Substitutions in a minibinder against a DUF2019 domain-containing protein

The target is a DUF2019 domain-containing protein from Bacillaceae: MQKDTSKLIDEFIKNAVVQGEATLEGNYKKGNNAANKLIKIIDNMKRDINLAEKMIDKLIESNEPNVKIWACSVALDIDYKFKEAEQILEHITNSPELGILSLSAEMVLENHKGEKTT

The starting minibinder is: NEAEEEALEAAEAFAEAVRKGASREELARLARKVIRKIRRLEEEDDEEAVERVEEKMSKLRPFIPPFFRR

Predicted complex (target, then binder):
């Protein structure tokens, strides 16, 4: 169980980095494949909140913006470190040098707010 | 299916705007529209229609952004 946490963190990071690189390269098959693997990991995290919290604690410290975006999306969904996740996403949103990743961060925030307001 | 057609139209408009290098504000507006149309389609509980829209979207920019899928 705990060994799986470290492996899942590594897989999460790997696929988030690949998804971000594929976005910059225009390689939609590679990007979508990585995103689908991330979604499976996230589904596992949502079924096991203790696992999710351990993973999020490590993932939000990553120096890779796309790792933070995906991790913060999960953090908002499960209401864990919600304010910290919002702050990270706001910082990325306001980082125009990150290109389309800054839009991704903005849309994660908007999607969460839209869920509450209709 | 009208909801499916609306979702496909929104996705294609977003993809076209990305290809044309539309402003960040225009891309955000279109992305919000895609989110709204997909959520409406999901409410109709037509899994095949959702799959068709997702297949079309897989041909858009090279990613599935986390804001399209929860």
């Amino acid at each position: 169980m705990q060994k799986d946490t470290s492996k899942l963190i590594d897989e999460f990071i790997k696929n988030a980095v690949v998804q971000g690189e594929a976005t910059l390269e225009g390689n939609y098959k590679k990007g979508n494949n990585a995103a689908n693997k991330l979604i499976k990991i996230i589904d596992n995290m949502k079924r096991d909140i203790n696992l999710a919290e351990k993973m999020i604690d490590k993932l939000i410290e990553s120096n890779e913006p796309n790792v933070k975006i995906w991790a913060c999306s999960v953090a908002l969904d499960i209401d864990y470190k919600f304010k910290e996740a919002e702050q990270i996403l706001e910082h990325i949103t306001n980082s125009p040098e990150l290109g389309i990743l800054s839009l991704s961060a903005e849309m994660v925030l908007e999607n969460h707010k839209g869920e509450k307001t209709t | 299916n009208e909801a499916e057609e609306e979702a496909l139209e929104a996705a294609e408009a977003f993809a076209e705007a990305v290809r044309k290098g539309a402003s960040r504000e225009e891309l955000a507006r279109l992305a919000r529209k895609v989110i709204r149309k997909i959520r409406r389609l999901e409410e109709e509980d037509d899994e095949e229609a959702v799959e068709r829209v997702e297949e079309k979207m897989s041909k858009l920019r090279p990613f599935i952004p986390p804001f399209f899928r929860r």

All structures and binding effects described here are computed rather than measured.

Should we worry that F63V, P66I and F67V might wreck predicted binding? No, they seem to leave it alone. These binder loop positions stay hydrophobic, and neither the start nor the mutant can be placed reliably on the target. The start remains the running best.

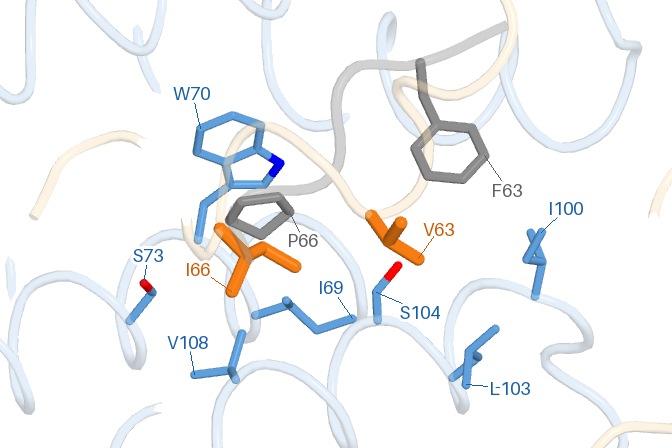
P66I and F63V with target residues including Trp70, Ile100 and Val108, showing old side chains in gray, new ones in orange and the target's in blue. Each close-up shows one of several predicted models, with close polar atoms joined by dashes; the text goes by what most predictions agree on, which may be fewer bonds.

Is predicted binding better after R32K, F63E and R70N, or not? Not better; it is about the same. On the binder's second helix, Lys32 forms a salt bridge with target Glu106 and rests against target Met107 and Glu110, while loop residues Glu63 and Asn70 only graze the target. Contacts appear without any clear gain, so the start is kept.

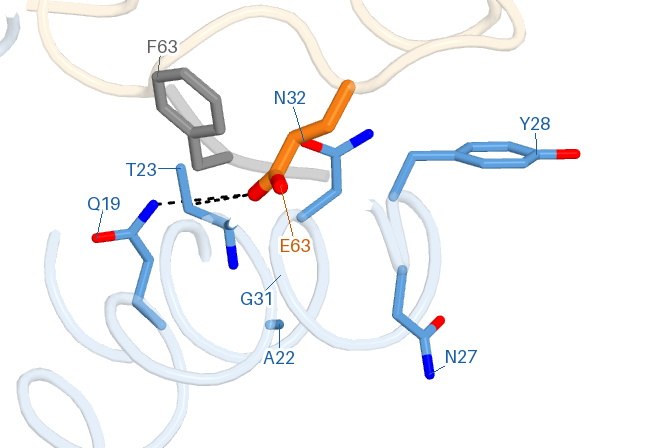
F63E with target Gln19, Thr23, Tyr28 and Asn32, the old binder overlaid on the new pose.

What do R32L, R39Q and R69V do to the binder's predicted affinity? They lower it. The binder gives up two positive charges on its second helix and one in its loop, but neither design has a dependable pose that would explain the loss.

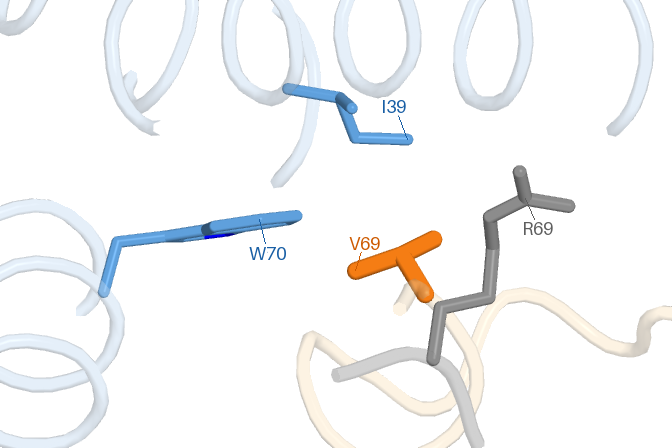
R69V with target Ile39 and Trp70.

True or false: relative to the running best, R24N, R32V and I64S are expected to favor binding. False; they are expected to disfavor it. The binder's second helix loses two arginines and a hydrophobic loop residue turns small and polar. Placement remains uncertain, leaving the cause open.

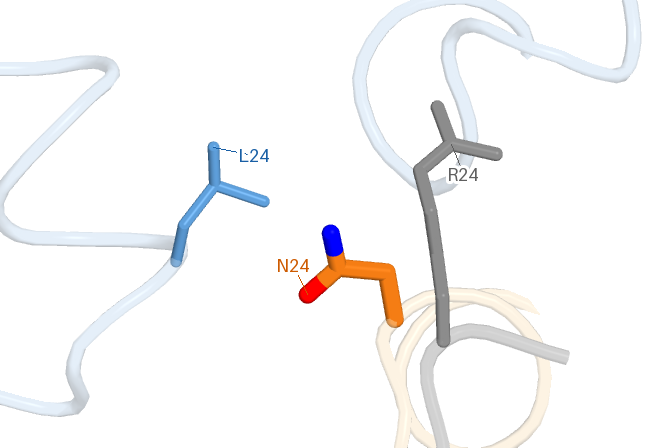
R24N with target Leu24, the old binder overlaid on the new pose.

Is there reason to fear that R24P, S58Y and F63Q will hurt modelled binding? Yes, it worsens. Proline might strain the binder's second helix, but the third helix and loop change too, and there are no trustworthy contacts to compare.

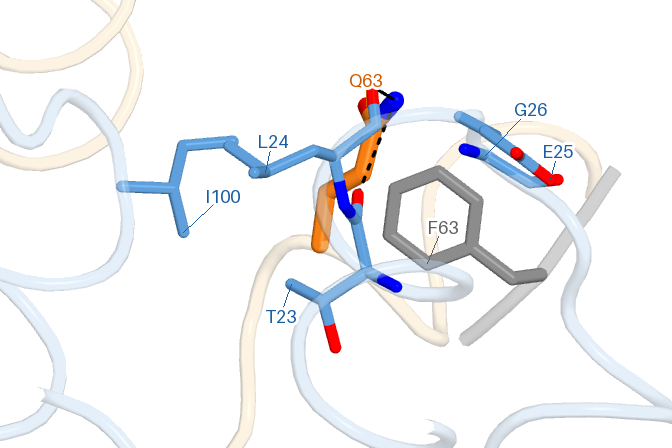
F63Q with target Thr23, Leu24 and Ile100, the old binder overlaid on the new pose.

Does computed binding improve with R32K, I64A and F67Q, or not? It stays about level. The binder keeps a positive charge at position 32 and sheds hydrophobic bulk from its loop, without settling into a clear position. The start is still the running best.

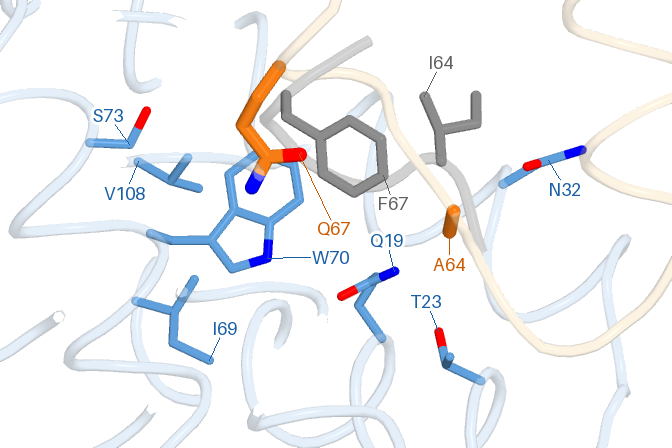
F67Q and I64A with target Gln19, Thr23, Trp70 and Val108.

How do R39H and I64Q affect predicted affinity? They raise it greatly, and this mutant becomes the running best. Where no reliable contacts existed, His39 on the binder's second helix now packs against and hydrogen-bonds to target Asn111, and Gln64 in its loop hydrogen-bonds to target Thr23. Glutamine offers a hydroxyl the polar partner that isoleucine's side chain cannot, which may help fix the pose, although neither substitution is tested alone.

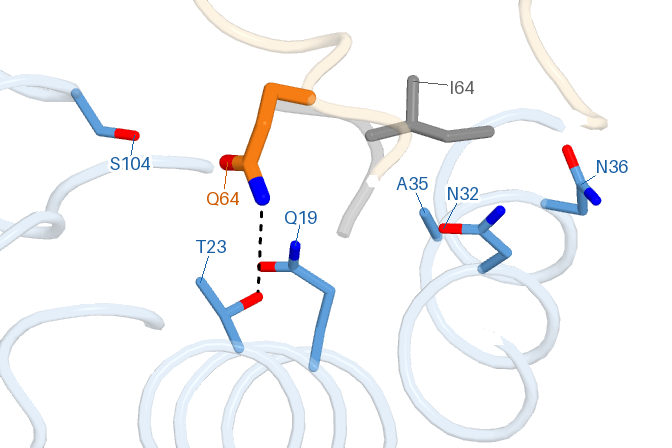
I64Q with target Gln19, Thr23 and Asn32.

True or false: P65Q, F68W and R70G would strengthen modelled binding over the running best. False; it falls sharply, and the pose becomes uncertain. Binder Pro65 had nestled against target Ala35, Ile39 and Trp70, a nonpolar patch that glutamine probably suits poorly. Glycine also cannot keep binder Arg70's salt bridge to target Glu115, while binder Phe68 had only brushed target Asn111. The blame cannot be divided.

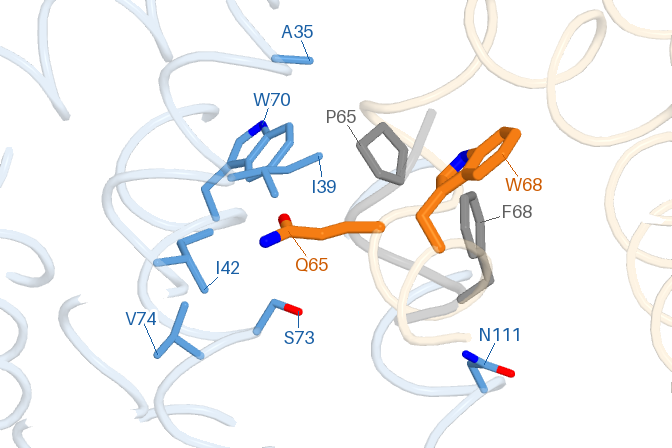
P65Q and F68W with target Ala35, Ile39, Trp70 and Asn111.

Should we be concerned about P62L, Q64R and F68L? Yes, binding is predicted to worsen. Binder Arg64 trades glutamine's hydrogen bond to target Thr23 for contacts with target Asn32, Ala35, Asn36 and Ile39. Binder Leu62 swaps packing on target Tyr28 for a backbone bond to Asn32, and binder Leu68 finds no steady partner. The second helix also loses packing on target Glu110, so the new contacts may not repay those lost.

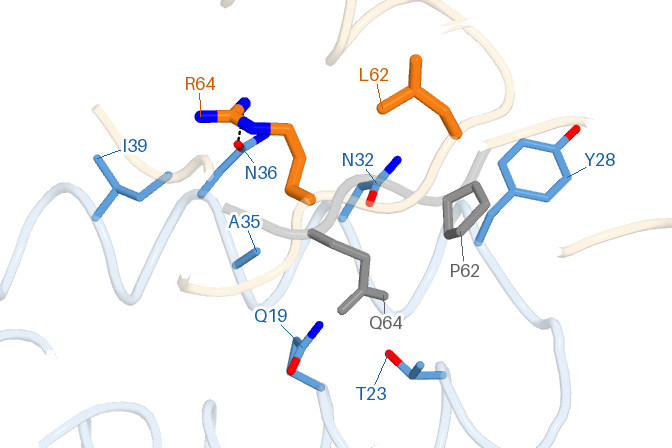
Q64R and P62L with target Thr23, Tyr28, Asn32 and Asn36.

Is binding expected to be better after K59E and R69Y, or not? It is expected to be worse. Binder Tyr69 packs against target Ile39 and Ile42, but replaces arginine's salt bridge to target Asp43 with a hydrogen bond and drops a backbone bond to target Asn111. On the binder's third helix, Glu59 loses lysine's faint contact with target Asn32, and its neighbors lose contacts with target Asn32 and Tyr28. Either substitution could be responsible.

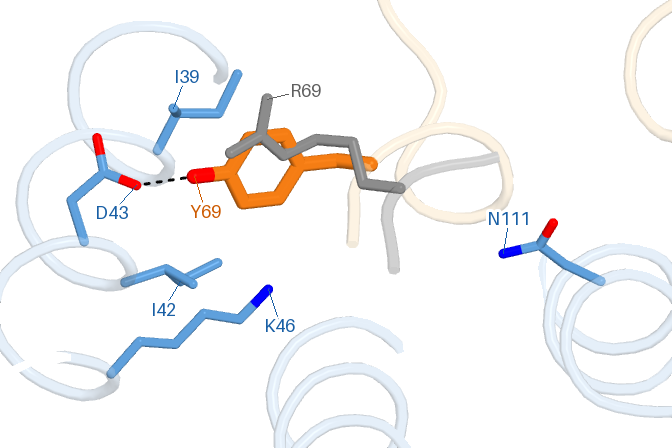
R69Y with target Ile39, Ile42, Asp43 and Lys46.

What happens to computed affinity with A3P, P62L and P65F? It rises, and all three are carried forward. Binder Phe65 leaves proline's patch to lie against target Thr23 and Ile100, whose nonpolar surfaces plausibly suit its ring. Binder Leu62 again exchanges target Tyr28 for a backbone bond to Asn32, while position 3, on the binder's first helix, still has no steady contact. Binder Gln64 gains a backbone bond to target Gln19, and binder Phe14 reaches target Leu103, suggesting a broader reseating.

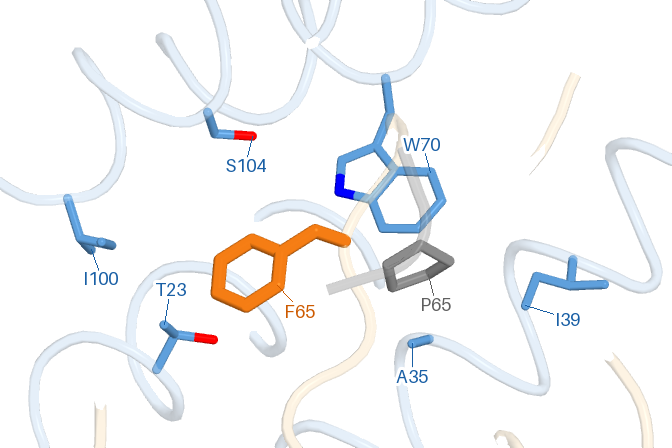
P65F with target Thr23, Ile39, Trp70 and Ile100.

True or false: against the running best, R61F, P66N and F67Y are predicted to favor binding. False; predicted binding is far weaker, with no dependable pose. Binder Pro66 had covered target Trp70 and Val108, and binder Phe67 had covered target Ser104, Met107 and Val108. Adding polar groups over this largely hydrophobic surface may be costly, as may losing binder Arg61's hydrogen bond to target Tyr28.

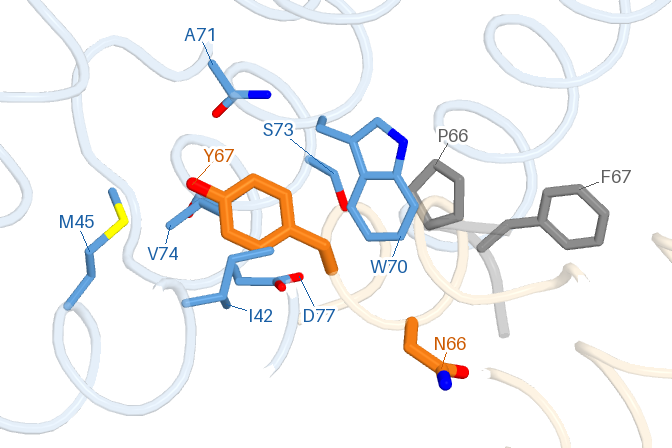
F67Y and P66N with target Ile42, Trp70 and Ser73, the mutant overlaid on the earlier design's pose.

Might F63Y and R70K spoil predicted binding? Yes, badly, however conservative they look. Binder Phe63 had touched target Thr23, Gly26, Asn27 and Tyr28, whereas tyrosine keeps only Thr23. Binder Lys70 retains a backbone bond to target Lys46 but loses arginine's packing and its salt bridge to target Glu115. Packing on target Leu103 and Asn111 is lost elsewhere too, which suggests a general loosening.

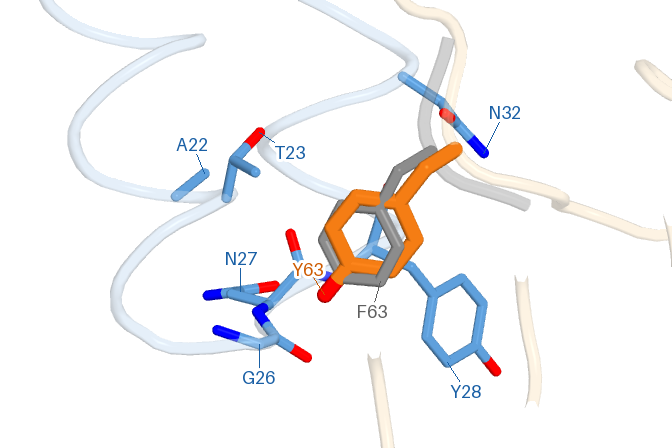
F63Y with target Thr23, Gly26, Asn27 and Tyr28.

Is modelled binding better with I35L, F63N and R69Y, or not? Better, yes, making this the running best. Binder Asn63 leaves phenylalanine's site, bonding through the backbone to target Asn32, hydrogen-bonding to target Asn36 and packing on Ile39. Binder Tyr69 lies against target Ile39, Ile42 and Lys46, again swapping the Asp43 salt bridge for a hydrogen bond. Leu35, on the binder's second helix, touches the target less than isoleucine did, but binder Val18 and Arg24 gain bonds to target Tyr28 and Ser102. R69Y also appears in a losing mutant, so its own worth is unclear.

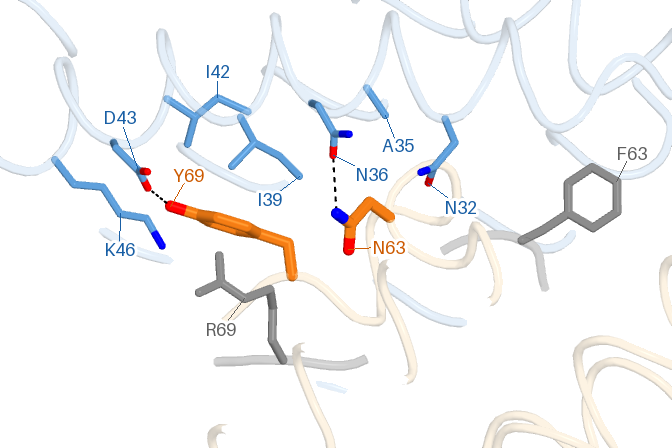
F63N and R69Y with target Asn32, Asn36, Ile39 and Asp43, the old binder overlaid on the new pose.

What do R32H, R61K and P66G do to expected affinity? They lower it steeply, and the binder's placement becomes unreliable. Histidine, shorter and mostly neutral, is unlikely to preserve binder Arg32's salt bridges to target Glu106 and Glu110. Glycine removes the rigid ring that binder Pro66 had set against target Trp70, Ser104 and Val108. Binder Arg61's former packing on target Lys29 and Asn32 may also matter.

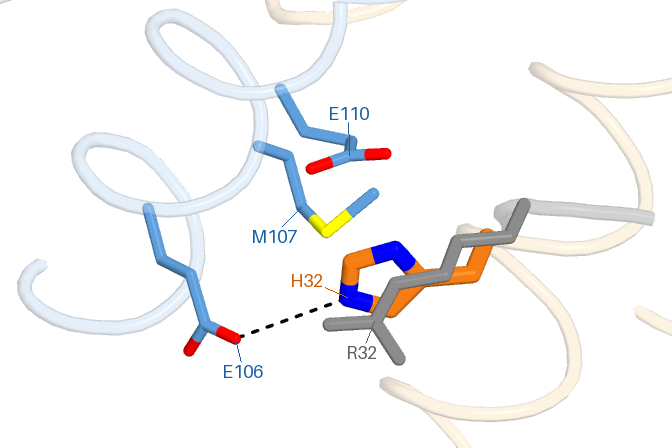
R32H with target Glu106, Met107 and Glu110.

True or false: V18L, S58E and R61G would improve computed binding relative to the running best. True, and they are carried forward. Where serine only grazed target Asn32, Glu58 on the binder's third helix hydrogen-bonds to both Asn32 and Asn36, its longer reach apparently suiting these target amides. Binder Leu18 keeps valine's packing on target Tyr28 without the backbone bond, and binder Gly61 gives up most of arginine's contact. Glu58 is the likeliest contributor, though it is not isolated.

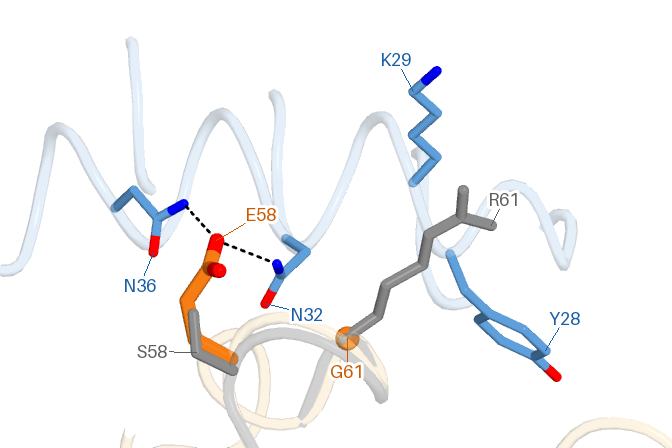
S58E and R61G with target Tyr28, Lys29, Asn32 and Asn36.

Should A31M, E58H and Q64N make us uneasy? Yes, binding is predicted to be much worse. Binder His58 loses glutamate's bonds to target Asn32 and Asn36. Binder Asn64, one carbon shorter than glutamine, bonds to target Asn32 but no longer reaches target Thr23 or Tyr28, and binder Leu18 and Asn63 lose contacts too. Closer packing of Met31, on the binder's second helix, against target Met107 does not appear to compensate.

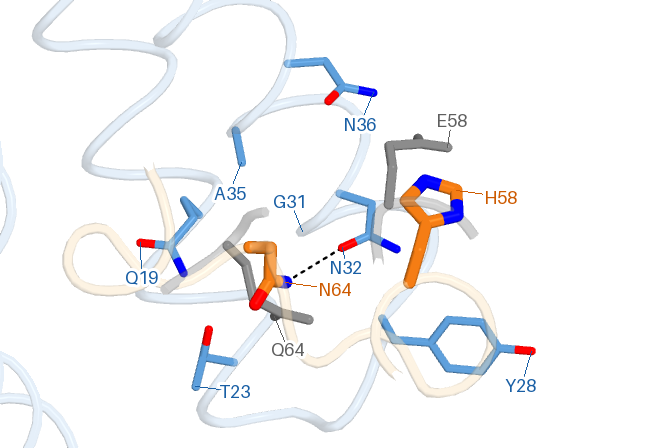
Q64N and E58H with target Thr23, Tyr28, Asn32 and Asn36.

Does predicted binding improve after L35M, G61S and Q64E, or not? It does not; it is far worse, although binder Met35 and Ser61 add packing. Binder Glu64 keeps most of glutamine's contacts but loses the hydrogen bond to the backbone of target Tyr28, plausibly because a carboxylate cannot donate one. Burying a charge may add to the cost, and binder Pro66 and Tyr69 also lose some packing.

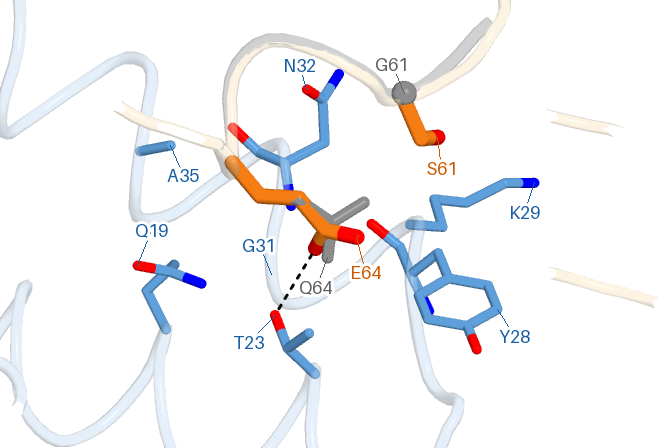
Q64E and G61S with target Gln19, Thr23, Tyr28 and Asn32.

The best design overall is the mutant that adds V18L, S58E and R61G to the retained A3P, I35L, R39H, P62L, F63N, I64Q, P65F and R69Y. It has a confidently modelled interface and is predicted to bind far better than the start: NEPEEEALEAAEAFAEALRKGASREELARLARKVLRKIHRLEEEDDEEAVERVEEKMEKLGLNQFPFFYR

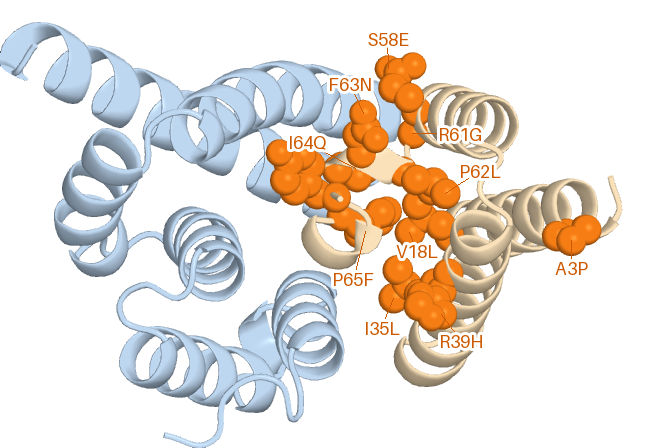
The final complex, with the target pale blue, the binder pale orange and side chains that differ from the start as orange spheres.

Against this target, the predictions favor a binder whose terminal loop combines well-placed amides with hydrophobic rings, though grouped substitutions make each preference an inference. Binder position 64 favors glutamine, which reaches target Gln19, Thr23 and the Tyr28 backbone. Binder Asn63 and nearby Glu58 supply hydrogen-bonding partners for target Asn32 and Asn36. Binder Phe65, Pro66 and Phe67 cover target Ile100, Trp70, Met107 and Val108, while binder Tyr69 lies on target Ile39 and Ile42 and bonds to Asp43. From the binder's helices, the positive charges of Arg24 and Arg32 meet the target's acidic Glu106 and Glu110, and nonpolar Leu18 and Leu27 rest on target Tyr28 and Leu103.

The predictions disfavor mutants that shorten or charge binder position 64, put polar side chains at 65 through 67, replace Pro66 with glycine, or exchange Arg32 or Glu58 for histidine. They also caution against trusting look-alike substitutions, such as F63Y with R70K, and against accepting extra packing at the expense of established hydrogen bonds.